Minibinder mutations against a bacterial Lon N-terminal domain

The binder covered a stretch of β-sheet on its target, a bacterial Lon N-terminal domain-containing protein, along with neighboring loops and part of a helix. This surface combined hydrophobic side chains, an exposed strand edge and several charged residues.

Target sequence: MKTKILPMFPLNLVLFPEGILPLHIFEERYRVMVEEVMKTDRCFGVILIERGYEVGGGDTRKTVGTLAEIVDSKKSIDGRWILITRGVRRIKAINWLDDSPYPRAEVEFLNDDLEDCDKINDWPEIVSRMRRMLAVLAELGDEVAPISIEISDDPILGSFQMASVIPVTSFDLQKLLESNSLVERCALIKRFLKNIEEEANSRLFE

Starting binder, 75 residues: RRPALRRFLDALEEAIDRQEAEGRPVEDSISLEELLGVPPPEARALIEAALRELFPGLSASGRANEADNFREVFV

Backbone model:
Amino acid sequence: MKTKILPMFPLNLVLFPEGILPLHIFEERYRVMVEEVMKTDRCFGVILIERGYEVGGGDTRKTVGTLAEIVDSKKSIDGRWILITRGVRRIKAINWLDDSPYPRAEVEFLNDDLEDCDKINDWPEIVSRMRRMLAVLAELGDEVAPISIEISDDPILGSFQMASVIPVTSFDLQKLLESNSLVERCALIKRFLKNIEEEANSRLFE
Amino acid sequence: RRPALRRFLDALEEAIDRQEAEGRPVEDSISLEELLGVPPPEARALIEAALRELFPGLSASGRANEADNFREVFV
């Protein structure tokens, strides 16, 4: 099993492969992290912060996240950064290391290109449902992605693209990111689209 | 290199500095239209020019799609 020690940036969001994430880096520990990765591979892991309300417990982190690559950046005079990053692939945190001074984890890279697209025979229908959801939400005045958004004919890439525009909670987005197969991910997508469309149609008839 | 992206990043830095000087509350994200203080077509034009430099392999429709999704800065 191949693993790697990776700098980690726990955030209150879910990044998907191919997603674009602009970041403002102002905390000292994360400025140290950026300085180090800029000298190596310009990569770090993004992972959702799980916020619990356990008595006496602290925040926990999810185990599945996404490798982010810095595709461009600007360093201010005072040492802060603006980063433009892109999600590359999913990662799974196996072991967390002590912060020094930023979070680090031993991660395993997930290999999504081995998923079997042939098991998905209704991809055009799923895309059509997404566009109907977007149309109804736009009619209601919600700020959503344009109905004409380009979604790949390849369900592996297309499902992550679609996940980036589905208006659900970070908890629900994390379920999509954690999916163990393309079939599971598409089933989750269909469930979310159905529920959103039904709720949105109820609003229209009010 | 990437002069449209350089202009975009410079504009972002200036806008963030302005917001901090005004003492606005820290948020998880802010729309580029609000941050830059320009109408949506102008914000879109800046984003599309930057995306053309970042992802030259995207089609014109693909860049327009990404510009619609690339409208927030997470802080």
């Amino acid at each position: 099993m191949k693993t790697k020690i990776l700098p980690m940036f726990p955030l209150n969001l879910v990044l998907f492969p191919e997603g674009i994430l602009p970041l403002h880096i102002f905390e000292e520990r994360y400025r140290v992290m950026v300085e180090e990765v800029m000298k190596t591979d310009r990569c770090f892991g993004v992972i959702l912060i799980e916020r619990g309300y356990e008595v006496g417990g602290g925040d926990t982190r999810k185990t599945v996240g996404t490798l982010a690559e810095i595709v461009d950046s600007k360093k201010s005079i005072d040492g802060r950064w603006i980063l433009i990053t892109r999600g590359v692939r999913r990662i799974k945190a196996i072991n967390w290391l002590d912060d020094s001074p930023y979070p680090r984890a031993e991660v395993e890279f997930l290999n999504d290109d081995l998923e079997d697209c042939d098991k998905i025979n209704d991809w055009p229908e799923i895309v059509s449902r997404m566009r109907r959801m977007l149309a109804v939400l736009a009619e209601l005045g919600d700020e959503v992605a344009p109905i004409s958004i380009e979604i790949s004919d390849d369900p592996i890439l297309g499902s992550f693209q679609m996940a980036s525009v589905i208006p659900v909670t970070s908890f629900d987005l994390q379920k999509l990111l954690e999916s163990n197969s393309l079939v599971e991910r598409c089933a989750l997508i269909k469930r979310f689209l159905k529920n959103i469309e039904e709720e949105a149609n109820s609003r229209l008839f009010e | 290199r990437r002069p449209a992206l350089r202009r975009f990043l410079d504009a972002l830095e200036e806008a963030i500095d302005r917001q901090e000087a005004e003492g606005r509350p820290v948020e998880d994200s802010i729309s580029l239209e609000e941050l830059l203080g320009v109408p949506p077509p102008e914000a879109r034009a800046l984003i599309e020019a930057a995306l053309r430099e970042l992802f030259p392999g995207l089609s014109a429709s693909g860049r327009a799609n990404e510009a619609d999704n690339f409208r927030e800065v997470f802080v």

The structures, and every verdict on whether binding rose, fell or held, were computed rather than measured. Each candidate was made from the best design so far, called the reference, and compared with it. Residues belong to the binder unless assigned to the target.

1. E72F replaced a strand glutamate that only grazed target P22. For this variant, expected binding was on par with the reference's, so the starting design stayed. The phenylalanine lay against target P22, L23, H24 and I82, but F70 and F74 lost contacts, which may have offset the gain.

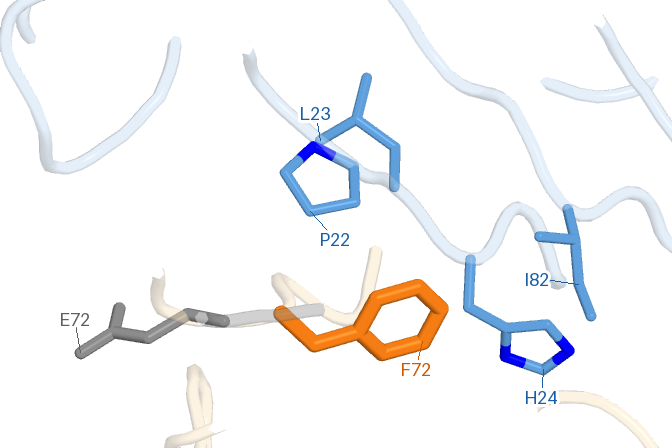
E72F, with the old side chain in gray, the new one in orange and target P22, L23, H24 and I82 in blue. Each close-up shows one of several predicted models, with close polar atoms joined by dashes; the text goes by what most predictions agree on, which may be fewer bonds.

2. R2K+R6M changed two arginines that formed salt bridges with target D72 and hydrogen bonds to the backbone of target V71 and S73, respectively. The predicted effect was to weaken binding. Neither replacement held a steady contact, suggesting that lysine's charge alone could not stand in for arginine's reach and hydrogen bonding.

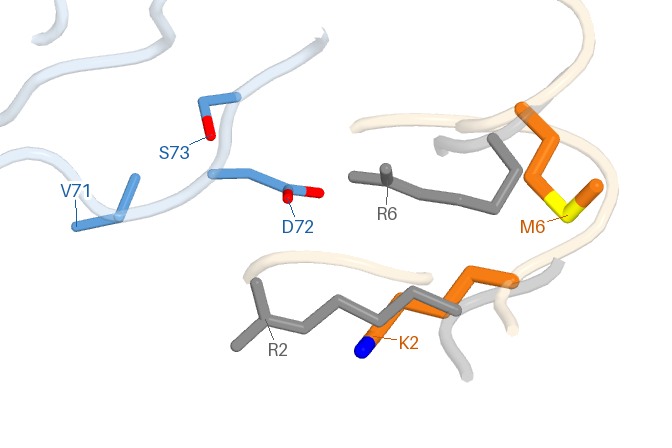
R2K+R6M beside target V71, D72 and S73.

3. E13N+D17Y removed two first-helix acids, paired with target K74 and R80, respectively. Compared with the reference, it was predicted to preserve affinity and was not kept. Both salt bridges went, but N13 still touched target K74 and S76, while Y17 met target S76 and R80 and hydrogen-bonded to target D78, perhaps compensating.

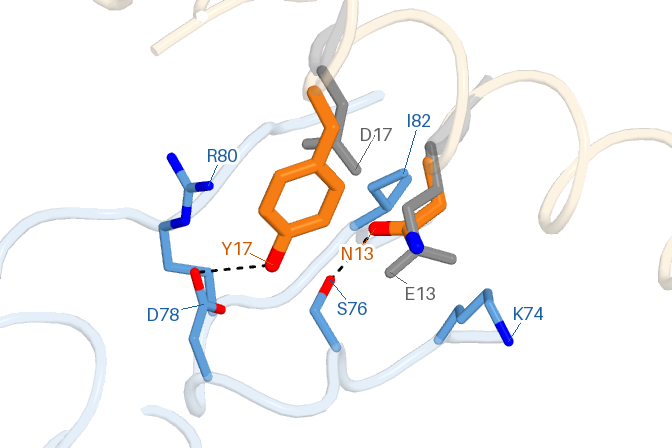
E13N+D17Y with target K74, S76, D78 and R80.

4. L54F enlarged a third-helix leucine resting on target V71. Binding was expected to be far weaker than the reference's. The binder could not be placed reliably, so contacts offered no explanation, though the ring may have been too bulky.

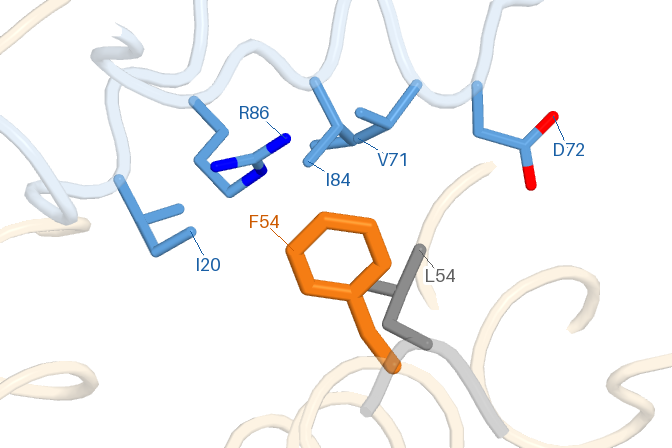
L54F among target I20, V71, D72, I84 and R86.

5. R2H changed the loop arginine that held target D72 and the backbone of target V71. Its modelled effect was to weaken binding. Histidine, shorter and mostly uncharged, found no lasting partner, and F55 lost target R86. The missing salt bridge was a likely cause.

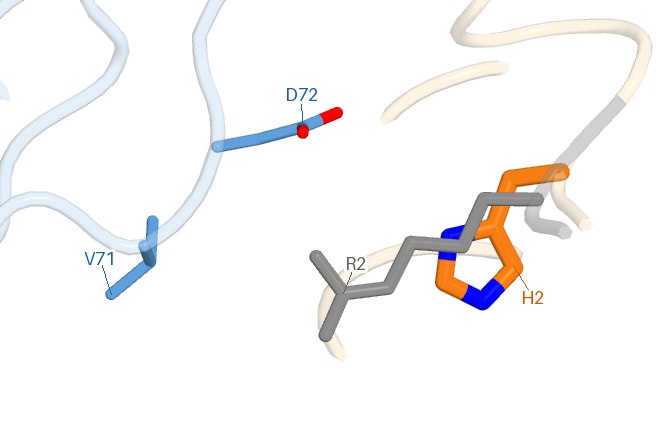
R2H near target V71 and D72.

6. G62W+E72L altered a fourth-helix glycine and the strand glutamate, which only brushed target E150 and P22, respectively. The pair was predicted to enhance affinity greatly and became the reference. W62 settled against target I149 and Q161, L72 covered target P22, L23 and H24, and V73 gained a backbone hydrogen bond with target P22. Burying more hydrophobic surface probably helped, though this candidate could not separate the two mutations.

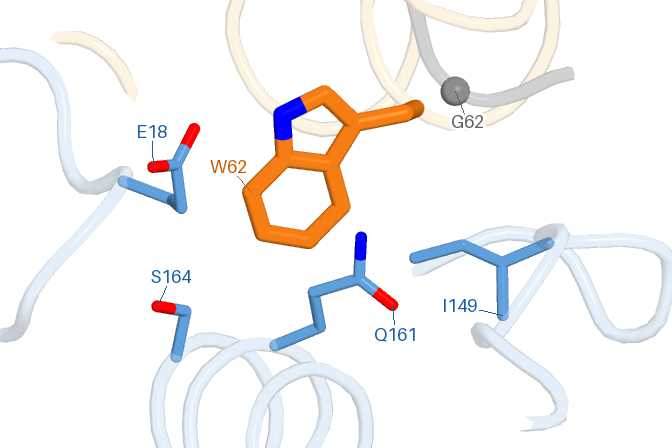
G62W with target E18, I149, Q161 and S164.

7. S59N+V75T changed a loop serine hydrogen-bonded to target E150 and the terminal valine, which touched target F9 and I25 and paired with the target's backbone. Expected binding fell far below the reference's. No dependable pose emerged, leaving the cause open; threonine's hydroxyl may have suited the nonpolar site poorly.

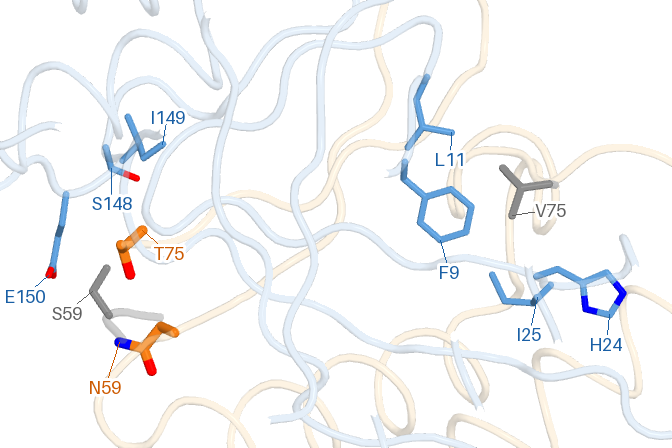
S59N+V75T with target F9, I25, I149 and E150.

8. R2N put a short, neutral amide in place of the arginine contacting target V71 and D72. Its computed effect was to weaken binding sharply. Asparagine made no stable contact, the binder shifted, and L5, D17 and L54 lost interactions. As with histidine, the result suggested that arginine anchored this end through target D72.

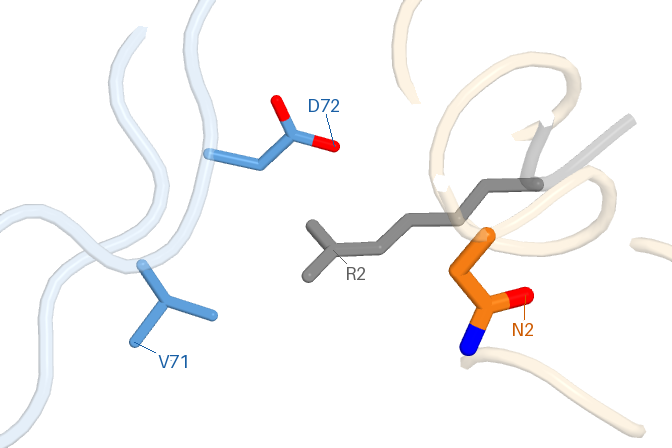
R2N beside target V71 and D72.

9. V73L lengthened a strand valine touching target L13, L21 and L23. It was predicted to enhance affinity and was carried forward. Leucine kept the backbone bonds to target P22 and H24 and now lay against target L11 and L23, while W62 reached target V165. A better hydrophobic fit apparently outweighed the loss of R2's hydrogen bond.

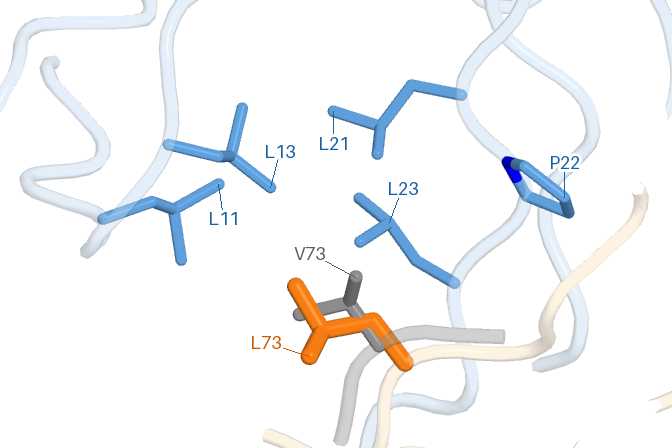
V73L among target L11, L13, L21 and L23.

10. F55M+L73D changed a loop phenylalanine on target I20, V71 and R86, and the new leucine on target L11 and L23. Binding was expected to be much weaker than the reference's. Methionine lost target V71, and aspartate kept only the backbone bonds. A charge among leucines was probably costly, although either mutation could have contributed.

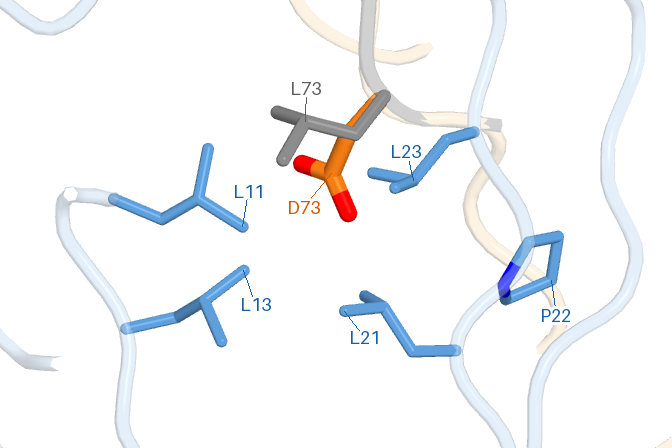
L73D among target L11, L13, L21 and L23.

11. L12W enlarged a first-helix leucine that leaned on target I82. The predicted effect was weaker binding. Tryptophan touched the same residue, so the contacts did not explain the drop; its bulk may have fitted awkwardly.

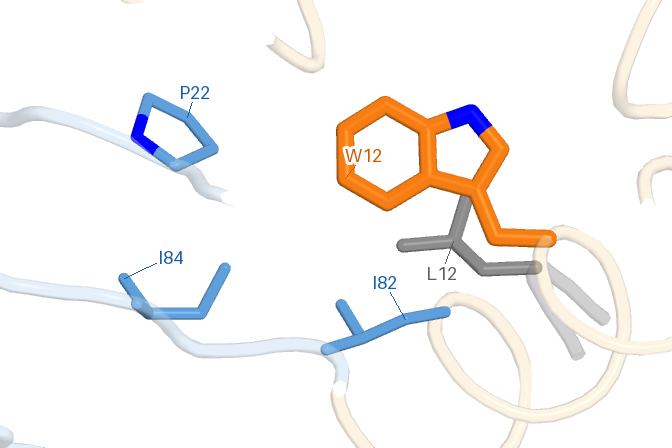
L12W near target P22, I82 and I84.

12. L72Q put a polar side chain where leucine covered target P22, L23 and H24. Compared with the reference, it was predicted to reduce affinity. Glutamine scarcely reached target P22, and L73 lost target L11 and a backbone bond. Leucine seemed to help seat the strand, though the neutral result for E72F suggested that hydrophobicity alone was not enough.

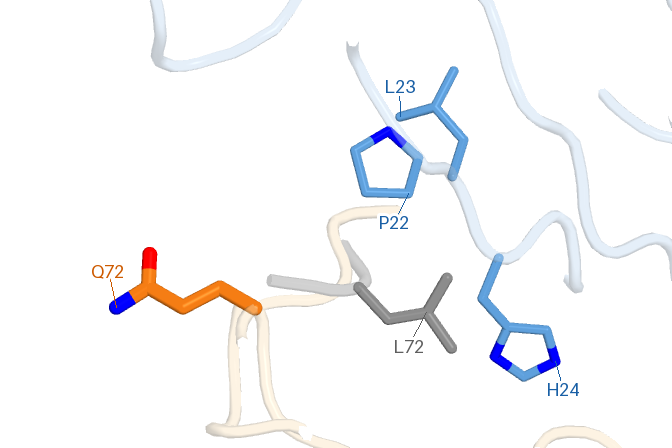
L72Q beside target P22, L23 and H24.

13. L72F+V75E changed that same leucine, on target P22, L23 and H24, and the valine on target F9 and I25. Expected binding was far weaker than the reference's. F72 traded target L23 and H24 for target I82. E75 kept its backbone bonds but lost target I25 and sat near target E27. Repulsion between the acids was a plausible cause, though it was not isolated.

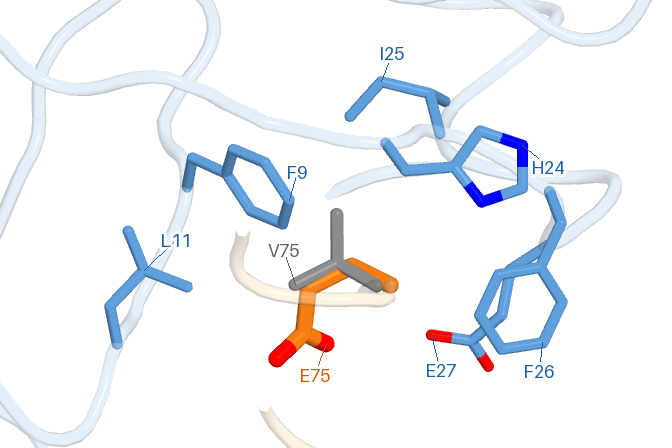
V75E with target F9, L11, I25 and E27.

14. S61R replaced a fourth-helix serine that touched target I149 and hydrogen-bonded to the backbone of target E150. Its modelled effect was to weaken binding. Arginine engaged target S148 instead, while S59 and W62 lost contacts. The small serine probably let this helix sit closer.

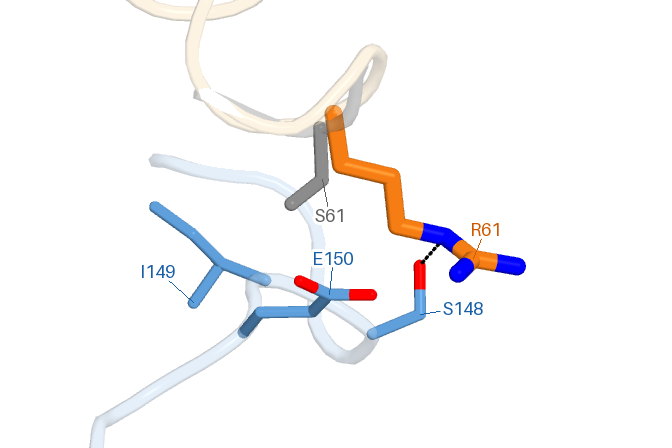
S61R near target S148, I149 and E150.

15. W62M swapped out the tryptophan spanning target I149, E150, Q161 and V165. It was predicted to preserve affinity, and the reference kept tryptophan. Methionine retained only target I149 and Q161, suggesting that these were the contacts that mattered here.

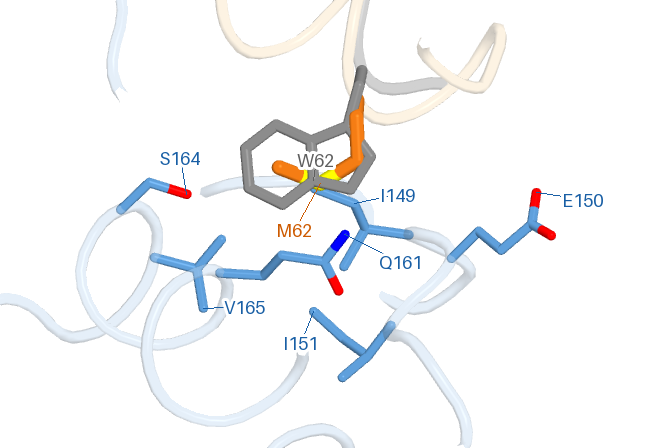
W62M with target I149, E150, Q161 and V165.

16. N65H changed a fourth-helix asparagine lying against target A145, P146 and I149. Binding was expected to roughly match that of the reference, which stayed. Histidine exchanged target P146 for target V165, apparently an even trade.

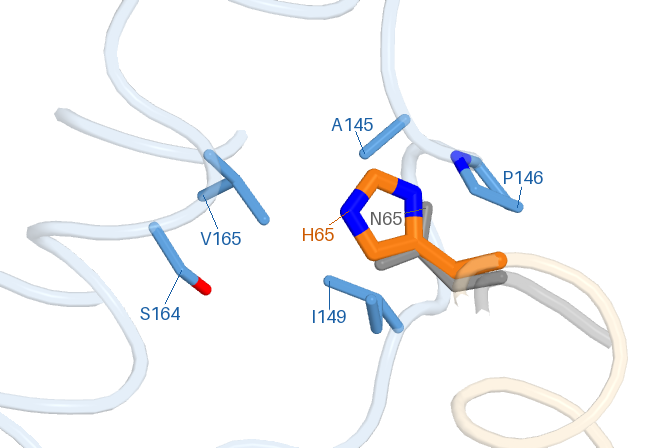
N65H among target A145, P146, I149 and V165.

17. V75I added a carbon to the valine on target F9 and I25. Its computed effect was to leave binding about as it was, so valine remained. Isoleucine also reached target L11 and L23, but valine may already have buried enough of this patch.

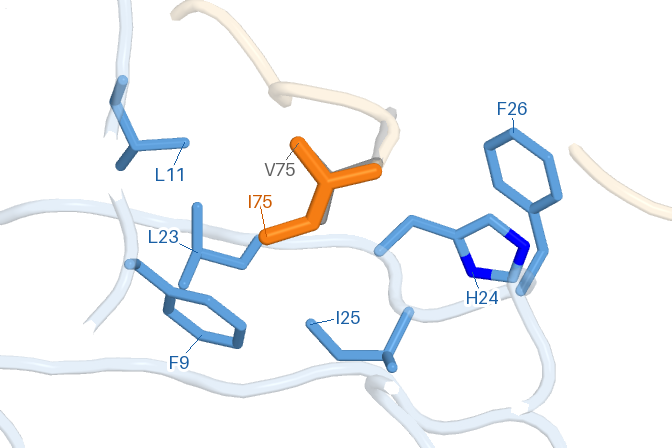
V75I with target F9, L11, L23 and I25.

18. L5V shortened a first-helix leucine resting on target D72. It was predicted to enhance affinity and became the reference. Valine kept that contact, L9 gained target S73 and I82, and R2 recovered its hydrogen bond to target V71, although L54 lost that residue. The smaller side chain may have let the helix settle more snugly.

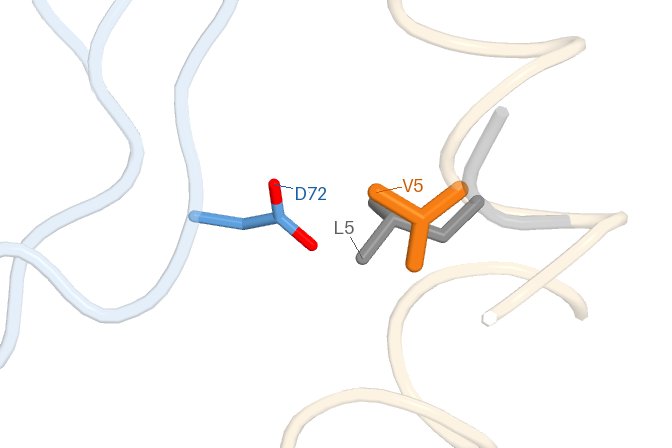
L5V beside target D72.

The best design carried L5V+G62W+E72L+V73L. It was predicted to bind far more strongly than the start, with a confidently modelled interface.

Final sequence: RRPAVRRFLDALEEAIDRQEAEGRPVEDSISLEELLGVPPPEARALIEAALRELFPGLSASWRANEADNFRLLFV

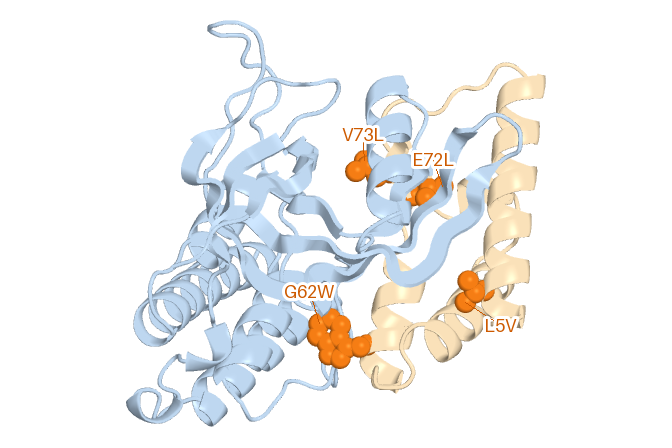
The final complex, with the target in pale blue, the binder in pale orange and side chains that differ from the start as orange spheres.

Against this target, the predictions favored a binder strand paired with the backbone of target P22, H24, F26 and E27 and bearing aliphatic side chains: leucine at 72 and 73, and valine or isoleucine at 75. Beside target I149, they favored a small serine at 61 and a large hydrophobic residue, tryptophan or methionine, at 62. Near target D72, they preferred arginine at 2 and a compact valine at 5, while the salt bridges from 13 and 17 could be traded for other contacts. They disfavored replacing R2, adding bulk at 12, 54 or 61, and candidates with polar or acidic residues at 72, 73 or 75, although the evidence against these at 73 and 75 came only from paired mutations.